Q: A phenylalanine sits on one helix of the site, with another helix and a long N-terminal loop nearby. The target is a four-helix bundle protein from Verrucomicrobiae, and the binder is a nanobody.

Target: MEEREPTYDLEERTFQFALAVRLCISKFQWTKTQWSDCDQLLRSSGSVAANYIEANNAVSKPDFLFRIRIAKKEASESKLWLRLLGETSENESTQAALSVLFKESDELTRILATILRNSK

Starting nanobody: EVQLVESGGGLVQAGGSLGLSCSASGLDISVFTMGWYRQAPGKQREFVARITYRGRTDYADTVKGRFTISRDNAKNTVYLQMNSLKPEDTAVYYCSSYLNRFLDYWGQGTLVTVSS

What kind of evidence describes this pair?

A: All structures and outcomes are computed, not measured, so every statement about binding is a prediction. Numbering runs sequentially along each chain, not by an antibody scheme. Each mutant alters only the nanobody and is compared with the best design so far, initially the starting sequence.

Q: What happens with proline in place of Asp28 and histidine in place of Tyr53?

A: Asp28, in CDR1, touches the target's Thr114, forms a salt bridge with Arg117 and makes a backbone hydrogen bond to Asn118. Tyr53, in CDR2, lies against the target's Asp9 and Leu10. The mutant ranks far worse and has no reliable modelled position. Proline lacks both the charge and a backbone NH, which may matter, but either change could be responsible.

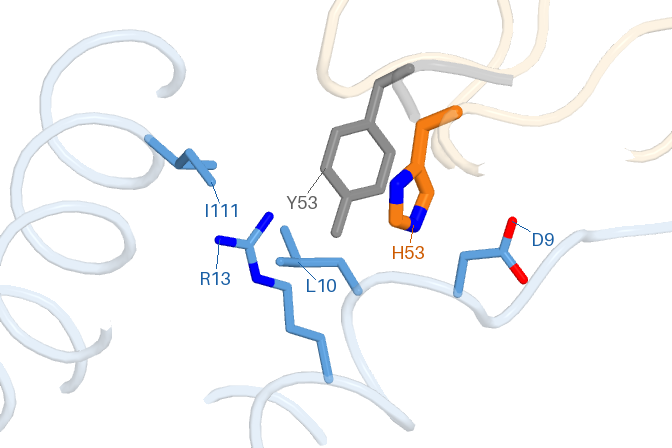
Histidine in place of Tyr53 near the target's Asp9 and Leu10, with the old side chain gray, the new one orange and target residues blue. Only one of the repeated predictions is pictured each time, with dashes for its possible hydrogen bonds; the text goes by what most predictions agree on, which may be fewer bonds.

Q: And methionine in place of Val31, with aspartate in place of Phe102?

A: Val31 nestles against the target's Ile111, Thr114 and Ile115, while Phe102, in CDR3, covers its Ala58, Ser60, Lys61 and Phe64. The predicted effect is strongly negative, and the binding geometry becomes uncertain. Plausibly methionine is too long, or a small charged group cannot replace the ring.

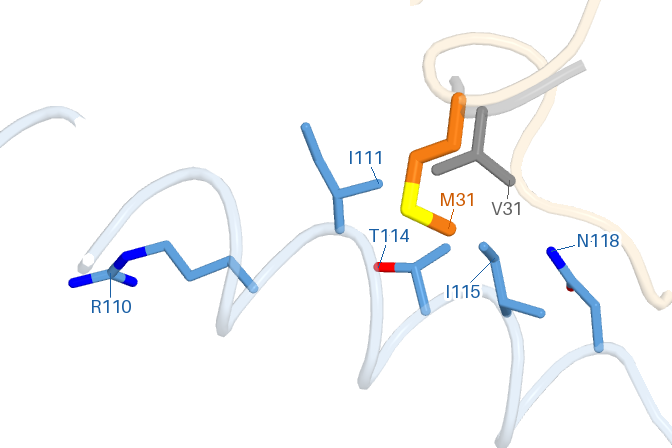
Methionine in place of Val31, with the target's Ile111, Thr114 and Ile115.

Q: How about valine in place of Thr52 and tyrosine in place of Phe102?

A: Thr52 touches and hydrogen-bonds to the target's Asp9, and Phe102 meets the patch around its Phe64. The modelled interaction gets much weaker, with no dependable arrangement. One change removes a hydroxyl and the other adds one, so a lost hydrogen bond and crowding are both possible.

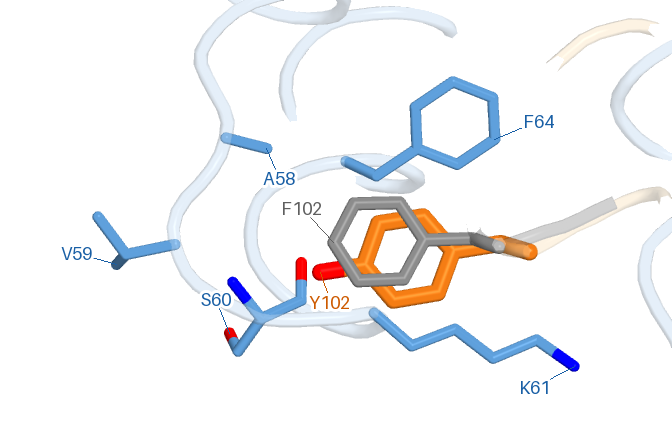
Tyrosine in place of Phe102, with the target's Ala58, Ser60, Lys61 and Phe64.

Q: What about asparagine in place of Asp28, glutamine in place of Val31 and phenylalanine in place of Arg56?

A: Asp28 and Arg56 form salt bridges with the target's Arg117 and Asp9, respectively, and Val31 touches its two isoleucines. This mutant is predicted to bind far more weakly and cannot be placed with confidence. Giving up two charge pairs and putting an amide on a hydrophobic patch could each contribute.

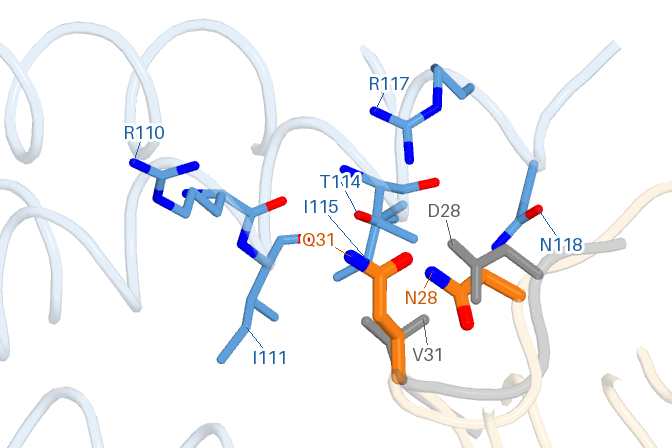
Glutamine in place of Val31 and asparagine in place of Asp28, near the target's Ile111, Ile115 and Arg117.

Q: What comes of tyrosine in place of Thr33 and arginine in place of Leu103?

A: Thr33 has no consistent contact, while Leu103 rests on the target's Phe64 and Ser119. The ranking falls sharply, leaving the fit unresolved. Arginine may be unwelcome on a nonpolar surface near the target's Lys61, or tyrosine may need too much room.

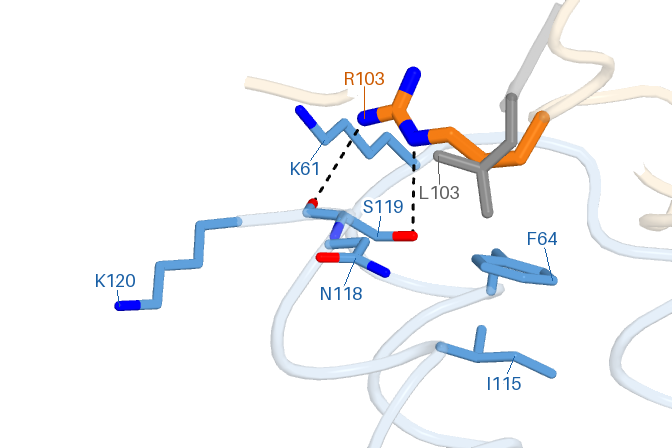
Arginine in place of Leu103, with the target's Lys61, Phe64 and Ser119.

Q: And methionine in place of Tyr53, with phenylalanine in place of Leu103?

A: Tyr53 contacts the target's Asp9 and Leu10, and Leu103 its Phe64 and Ser119. The predicted effect is positive, and both changes are carried forward. Met53 reaches the target's Ile111, while Phe103 keeps leucine's partners and adds Lys61 and Asn118. A flexible nonpolar chain and a broader ring probably suit these surfaces, though their shares of the gain are unknown.

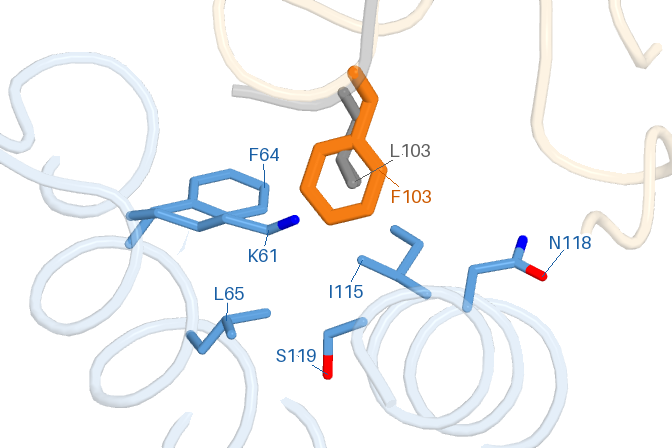
Phenylalanine in place of Leu103, with the target's Lys61, Phe64, Asn118 and Ser119.

Q: What about threonine in place of Asp28, histidine in place of Arg54 and arginine in place of Asp58?

A: Asp28 has its original contacts, and Asp58 has no regular partner. Arg54 pairs with the target's Glu104 but lies against the like-charged Arg13. The ranking is essentially unchanged, so none of these is kept. Thr28 retains the target's Thr114 and Asn118 but loses Arg117, His54 touches Asp9 and Arg13, and Arg58 pairs with Glu2. Elsewhere, polar links to the target's Asp9 appear while CDR1 loses some packing, so gains and losses may cancel.

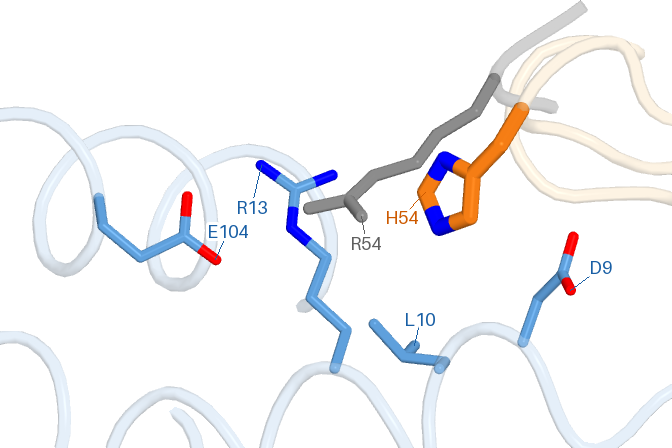
Histidine in place of Arg54, with the target's Asp9, Arg13 and Glu104.

Q: What does glutamine in place of Leu27 do?

A: Leu27 leans on the target's Asn118. The mutant ranks better and becomes the best design so far. Gln27 only grazes that asparagine, so the contacts do not explain the gain. An amide may simply suit this polar edge better.

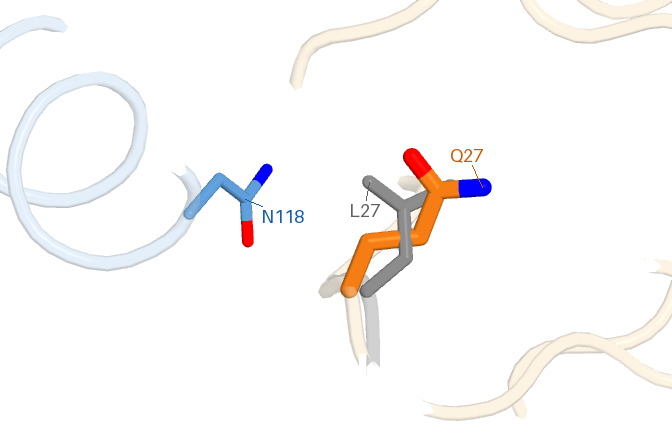
Glutamine in place of Leu27, beside the target's Asn118.

Q: How about alanine in place of Ser30, valine in place of Tyr98 and methionine in place of Tyr105?

A: Tyr98 lies against the target's Arg4. Ser30 just brushes the target's Thr114, and Tyr105 its Arg4 and Lys61. Predicted binding is much weaker, with no trustworthy placement. Tyr98 has the firmest contact to lose, making it a suspect, but it is not changed alone.

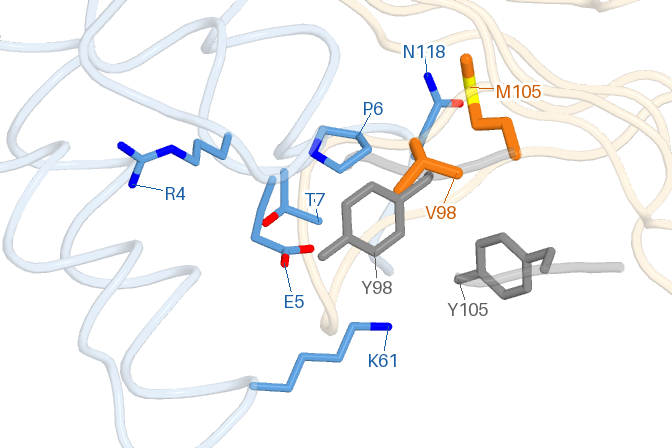
Valine in place of Tyr98 and methionine in place of Tyr105, near the target's Arg4, Glu5 and Lys61.

Q: And glutamate in place of Asp104?

A: Asp104 sits against the target's Arg4 and forms a salt bridge with it. The modelled interaction gets weaker, so aspartate stays. Glu104 finds no lasting partner, and the nanobody's Trp106 also loses Arg4. The charge is the same, but an extra methylene apparently misplaces it.

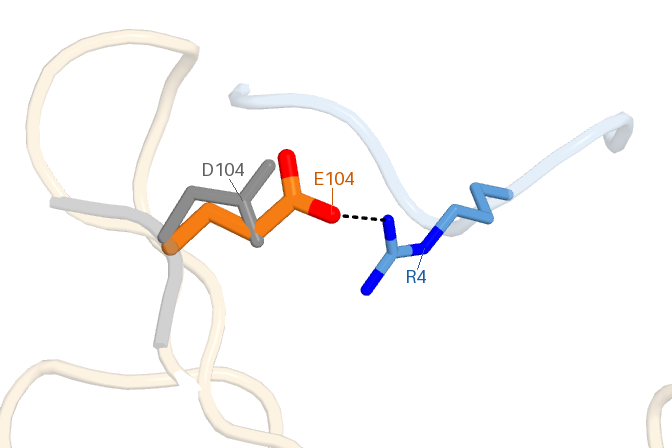
Glutamate in place of Asp104, with the target's Arg4.

Q: What about isoleucine in place of Phe103 and arginine in place of Tyr105?

A: Phe103 now spans the target's Lys61, Phe64, Leu65, Asn118 and Ser119, while Tyr105 skims Arg4 and Lys61. The mutant ranks much worse, and where it would sit is unclear. Isoleucine probably covers less surface, and arginine brings positive charge near two positive target residues.

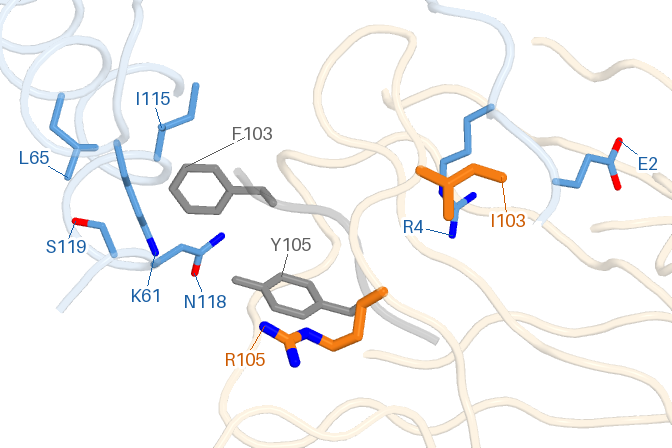
Isoleucine in place of Phe103 and arginine in place of Tyr105, near the target's Arg4, Lys61 and Asn118.

Q: What happens with tyrosine in place of Phe32, glutamine in place of Arg50 and glutamate in place of Asp104?

A: Phe32 touches the target's Asn118, while Arg50 and Asp104 form salt bridges with its Glu5 and Arg4, respectively. The mutant is predicted to bind far more tightly, and all three changes are carried forward. Tyr32 hydrogen-bonds to the target's Asn118, and Gln50 to both the side chain and backbone of Thr7. Gln27 gains a hydrogen bond to the target's Asn118 backbone, and Val31 a backbone hydrogen bond to Tyr8, while Tyr98 and Trp106 leave Arg4.

Glu104 again has no stable contact. Since it is unfavorable alone, the gain probably comes from one or both of the other changes, perhaps through a new fit to the target's N-terminal loop.

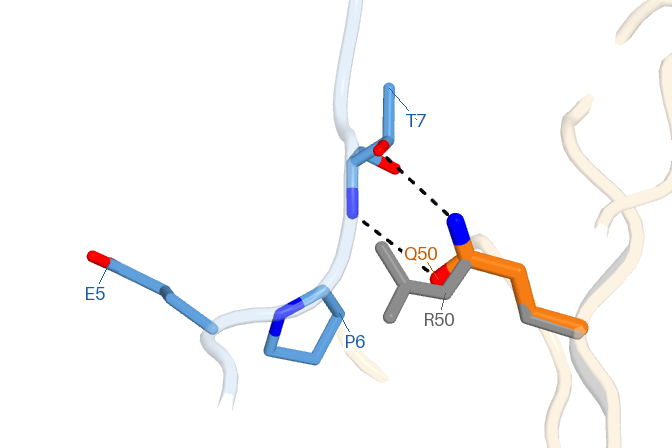
Glutamine in place of Arg50, with the target's Glu5, Pro6 and Thr7.

Q: And glycine in place of Tyr98, tryptophan in place of Arg101 and proline in place of Phe103?

A: Tyr98 now hydrogen-bonds to the target's Glu5 and lies against Pro6 and Tyr8. Arg101 bonds to the target's Val59 backbone, and Phe103 covers the patch around Phe64. The predicted effect is heavily negative, with no convincing complex. Two contacting rings disappear, and glycine and proline could also reshape CDR3.

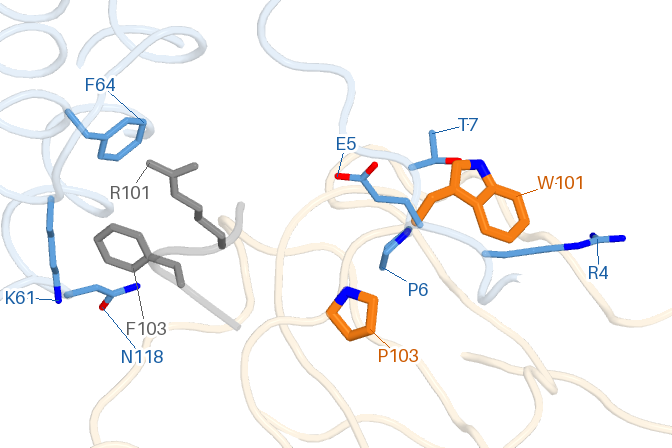
Tryptophan in place of Arg101 and proline in place of Phe103, near the target's Lys61, Phe64 and Asn118.

Q: How about histidine in place of Tyr98 and serine in place of Phe102?

A: Tyr98 engages the target's Glu5, Pro6 and Tyr8, and Phe102 its Ser60, Lys61 and Phe64. The modelled interaction weakens greatly. His98 keeps only the target's Pro6, and Ser102 hardly reaches Ala58. The nanobody's Val31, Met53 and Leu99 all lose the target's Tyr8, despite new hydrogen bonds from Tyr37 and Thr52. The smaller side chains seem unable to preserve the fit.

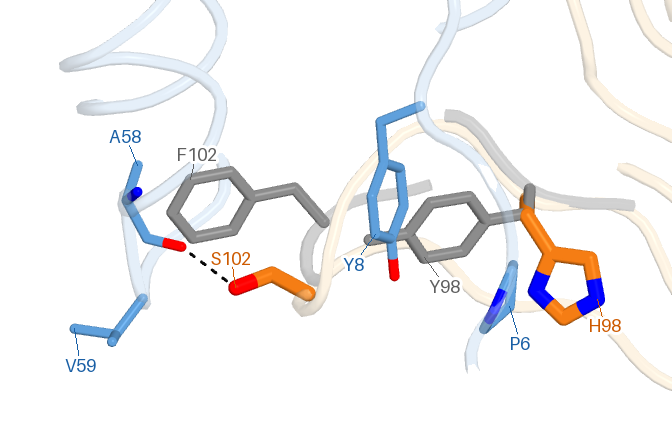
Serine in place of Phe102 and histidine in place of Tyr98, near the target's Pro6, Tyr8 and Ala58.

Q: What does valine in place of Leu99 do?

A: Leu99 sits among the target's Tyr8, Phe64 and Ile115. The mutant ranks far worse. Val99 retains only Tyr8, and the nanobody's Phe103 loses the target's Asn118. Valine is hydrophobic too, but probably too short to bridge the loop and both helices.

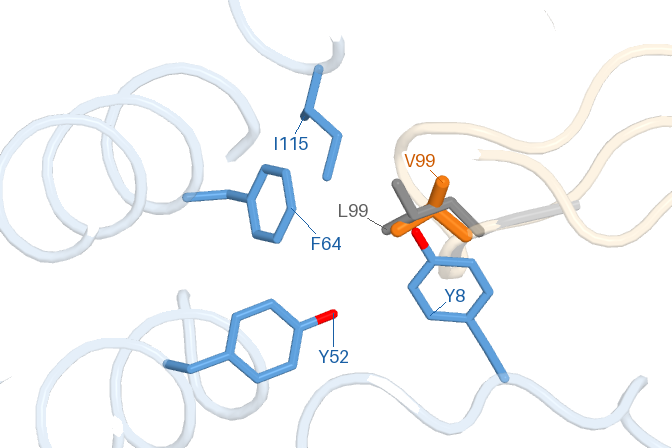
Valine in place of Leu99, with the target's Tyr8, Phe64 and Ile115.

Q: And arginine in place of Val31?

A: Val31 fits against the target's Ile111, Thr114 and Ile115, and its backbone bonds to Tyr8. Predicted binding weakens drastically, and no clear binding mode emerges. A long, charged chain likely cannot fit this nonpolar spot, consistent with the earlier mutants carrying methionine or glutamine here.

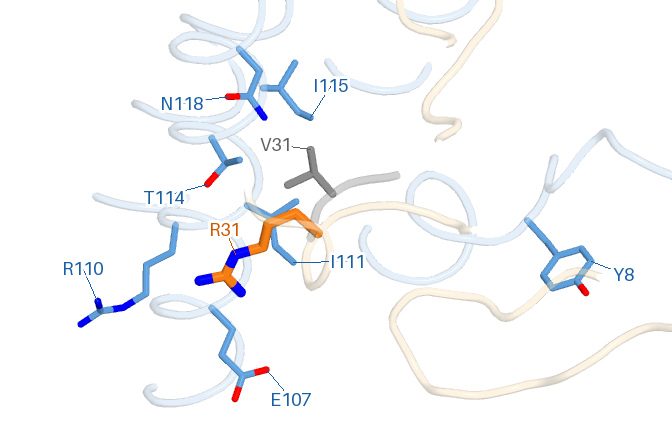
Arginine in place of Val31, with the target's Tyr8, Ile111, Thr114 and Ile115.

Q: What about glutamate in place of Leu99?

A: Leu99 joins the target's Tyr8, Phe64 and Ile115. The predicted effect is strongly negative, and the nanobody's position is left in doubt. Glutamate has the reach that valine lacks, but burying its charge among these residues is probably costly.

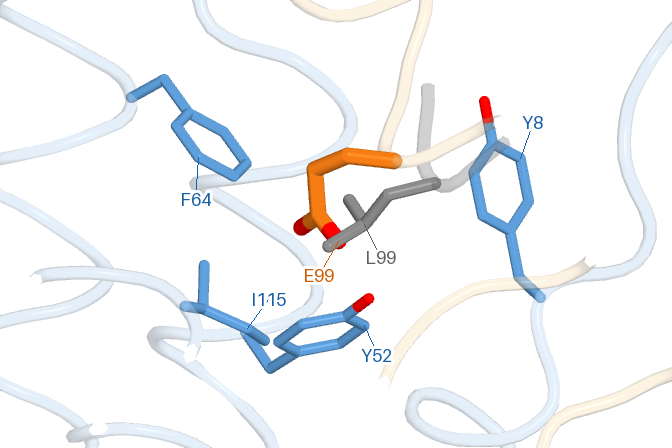
Glutamate in place of Leu99, with the target's Tyr8, Phe64 and Ile115.

Q: And tryptophan in place of Arg54?

A: Arg54 lies against the target's Arg13, positive beside positive. The modelled interaction gets far weaker. Trp54 touches the target's Asp9, Leu10 and Arg13, but the nanobody loses the Val31 and Thr33 hydrogen bonds to the target's Tyr8 and Thr7, along with Arg45's salt bridge to Glu3. The bulky ring may disturb the N-terminal loop, whereas the smaller histidine is tolerated in an earlier combination.

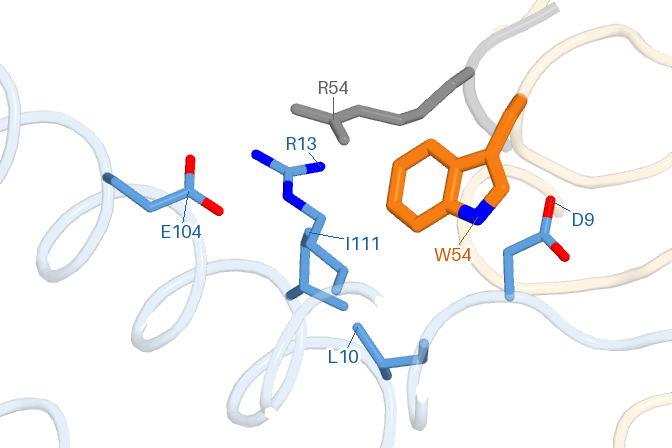
Tryptophan in place of Arg54, with the target's Asp9, Leu10 and Arg13.

Q: What comes of asparagine in place of Asp28, proline in place of Tyr32 and phenylalanine in place of Leu99?

A: Asp28 touches the target's Thr114, both it and Tyr32 hydrogen-bond to Asn118, and Leu99 meets Tyr8, Phe64 and Ile115. The mutant ranks much worse, without a credible docked structure. Proline gives up tyrosine's hydrogen bond and phenylalanine may overfill leucine's space, but the effects cannot be separated.

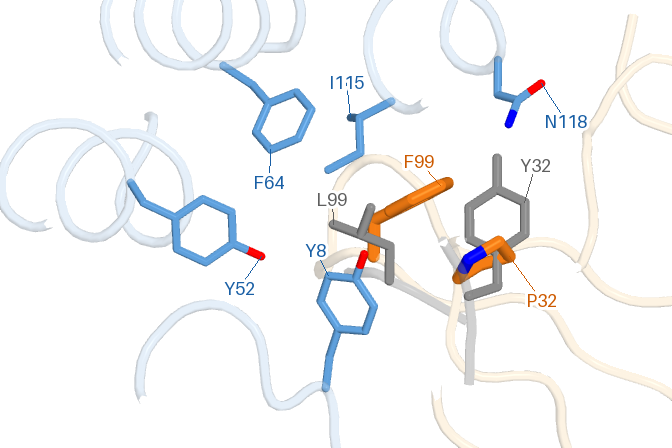
Phenylalanine in place of Leu99 and proline in place of Tyr32, near the target's Tyr8, Phe64, Ile115 and Asn118.

Q: Which design is best overall?

A: The one carrying Gln27, Tyr32, Gln50, Met53, Phe103 and Glu104. It ranks far better than the start, and its interface is predicted with confidence.

Final nanobody: EVQLVESGGGLVQAGGSLGLSCSASGQDISVYTMGWYRQAPGKQREFVAQITMRGRTDYADTVKGRFTISRDNAKNTVYLQMNSLKPEDTAVYYCSSYLNRFFEYWGQGTLVTVSS

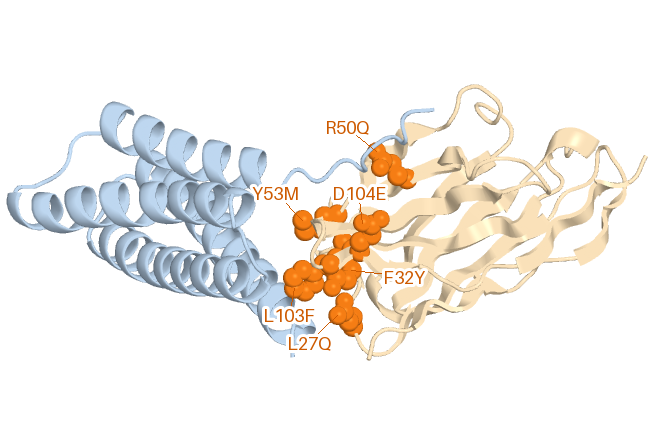
The final complex, with the target pale blue, the nanobody pale orange and the side chains that differ from the start as orange spheres.

Q: What does this target want from a binder?

A: The predictions favor closely fitted hydrophobic side chains at the center. Single changes support compact valine at nanobody position 31, against the target's Ile111 and Ile115, and leucine at 99, between its Tyr8, Phe64 and Ile115. Combined changes suggest phenylalanines at 102 and 103 around the target's Phe64, tyrosine at 98 along its N-terminal loop, and methionine at 53 near Leu10 and Ile111.

Around that center, they favor neutral hydrogen-bonding groups: Gln27 and Tyr32 toward the target's Asn118, and Gln50 toward its Thr7. They disfavor charge at 31 or 99, a shorter side chain at 99, tryptophan at 54 and, less certainly, loss of the contacting CDR3 rings. Contacts with the target's Thr7 and Tyr8 appear more worth preserving than the salt bridges to its Arg4 and Glu5.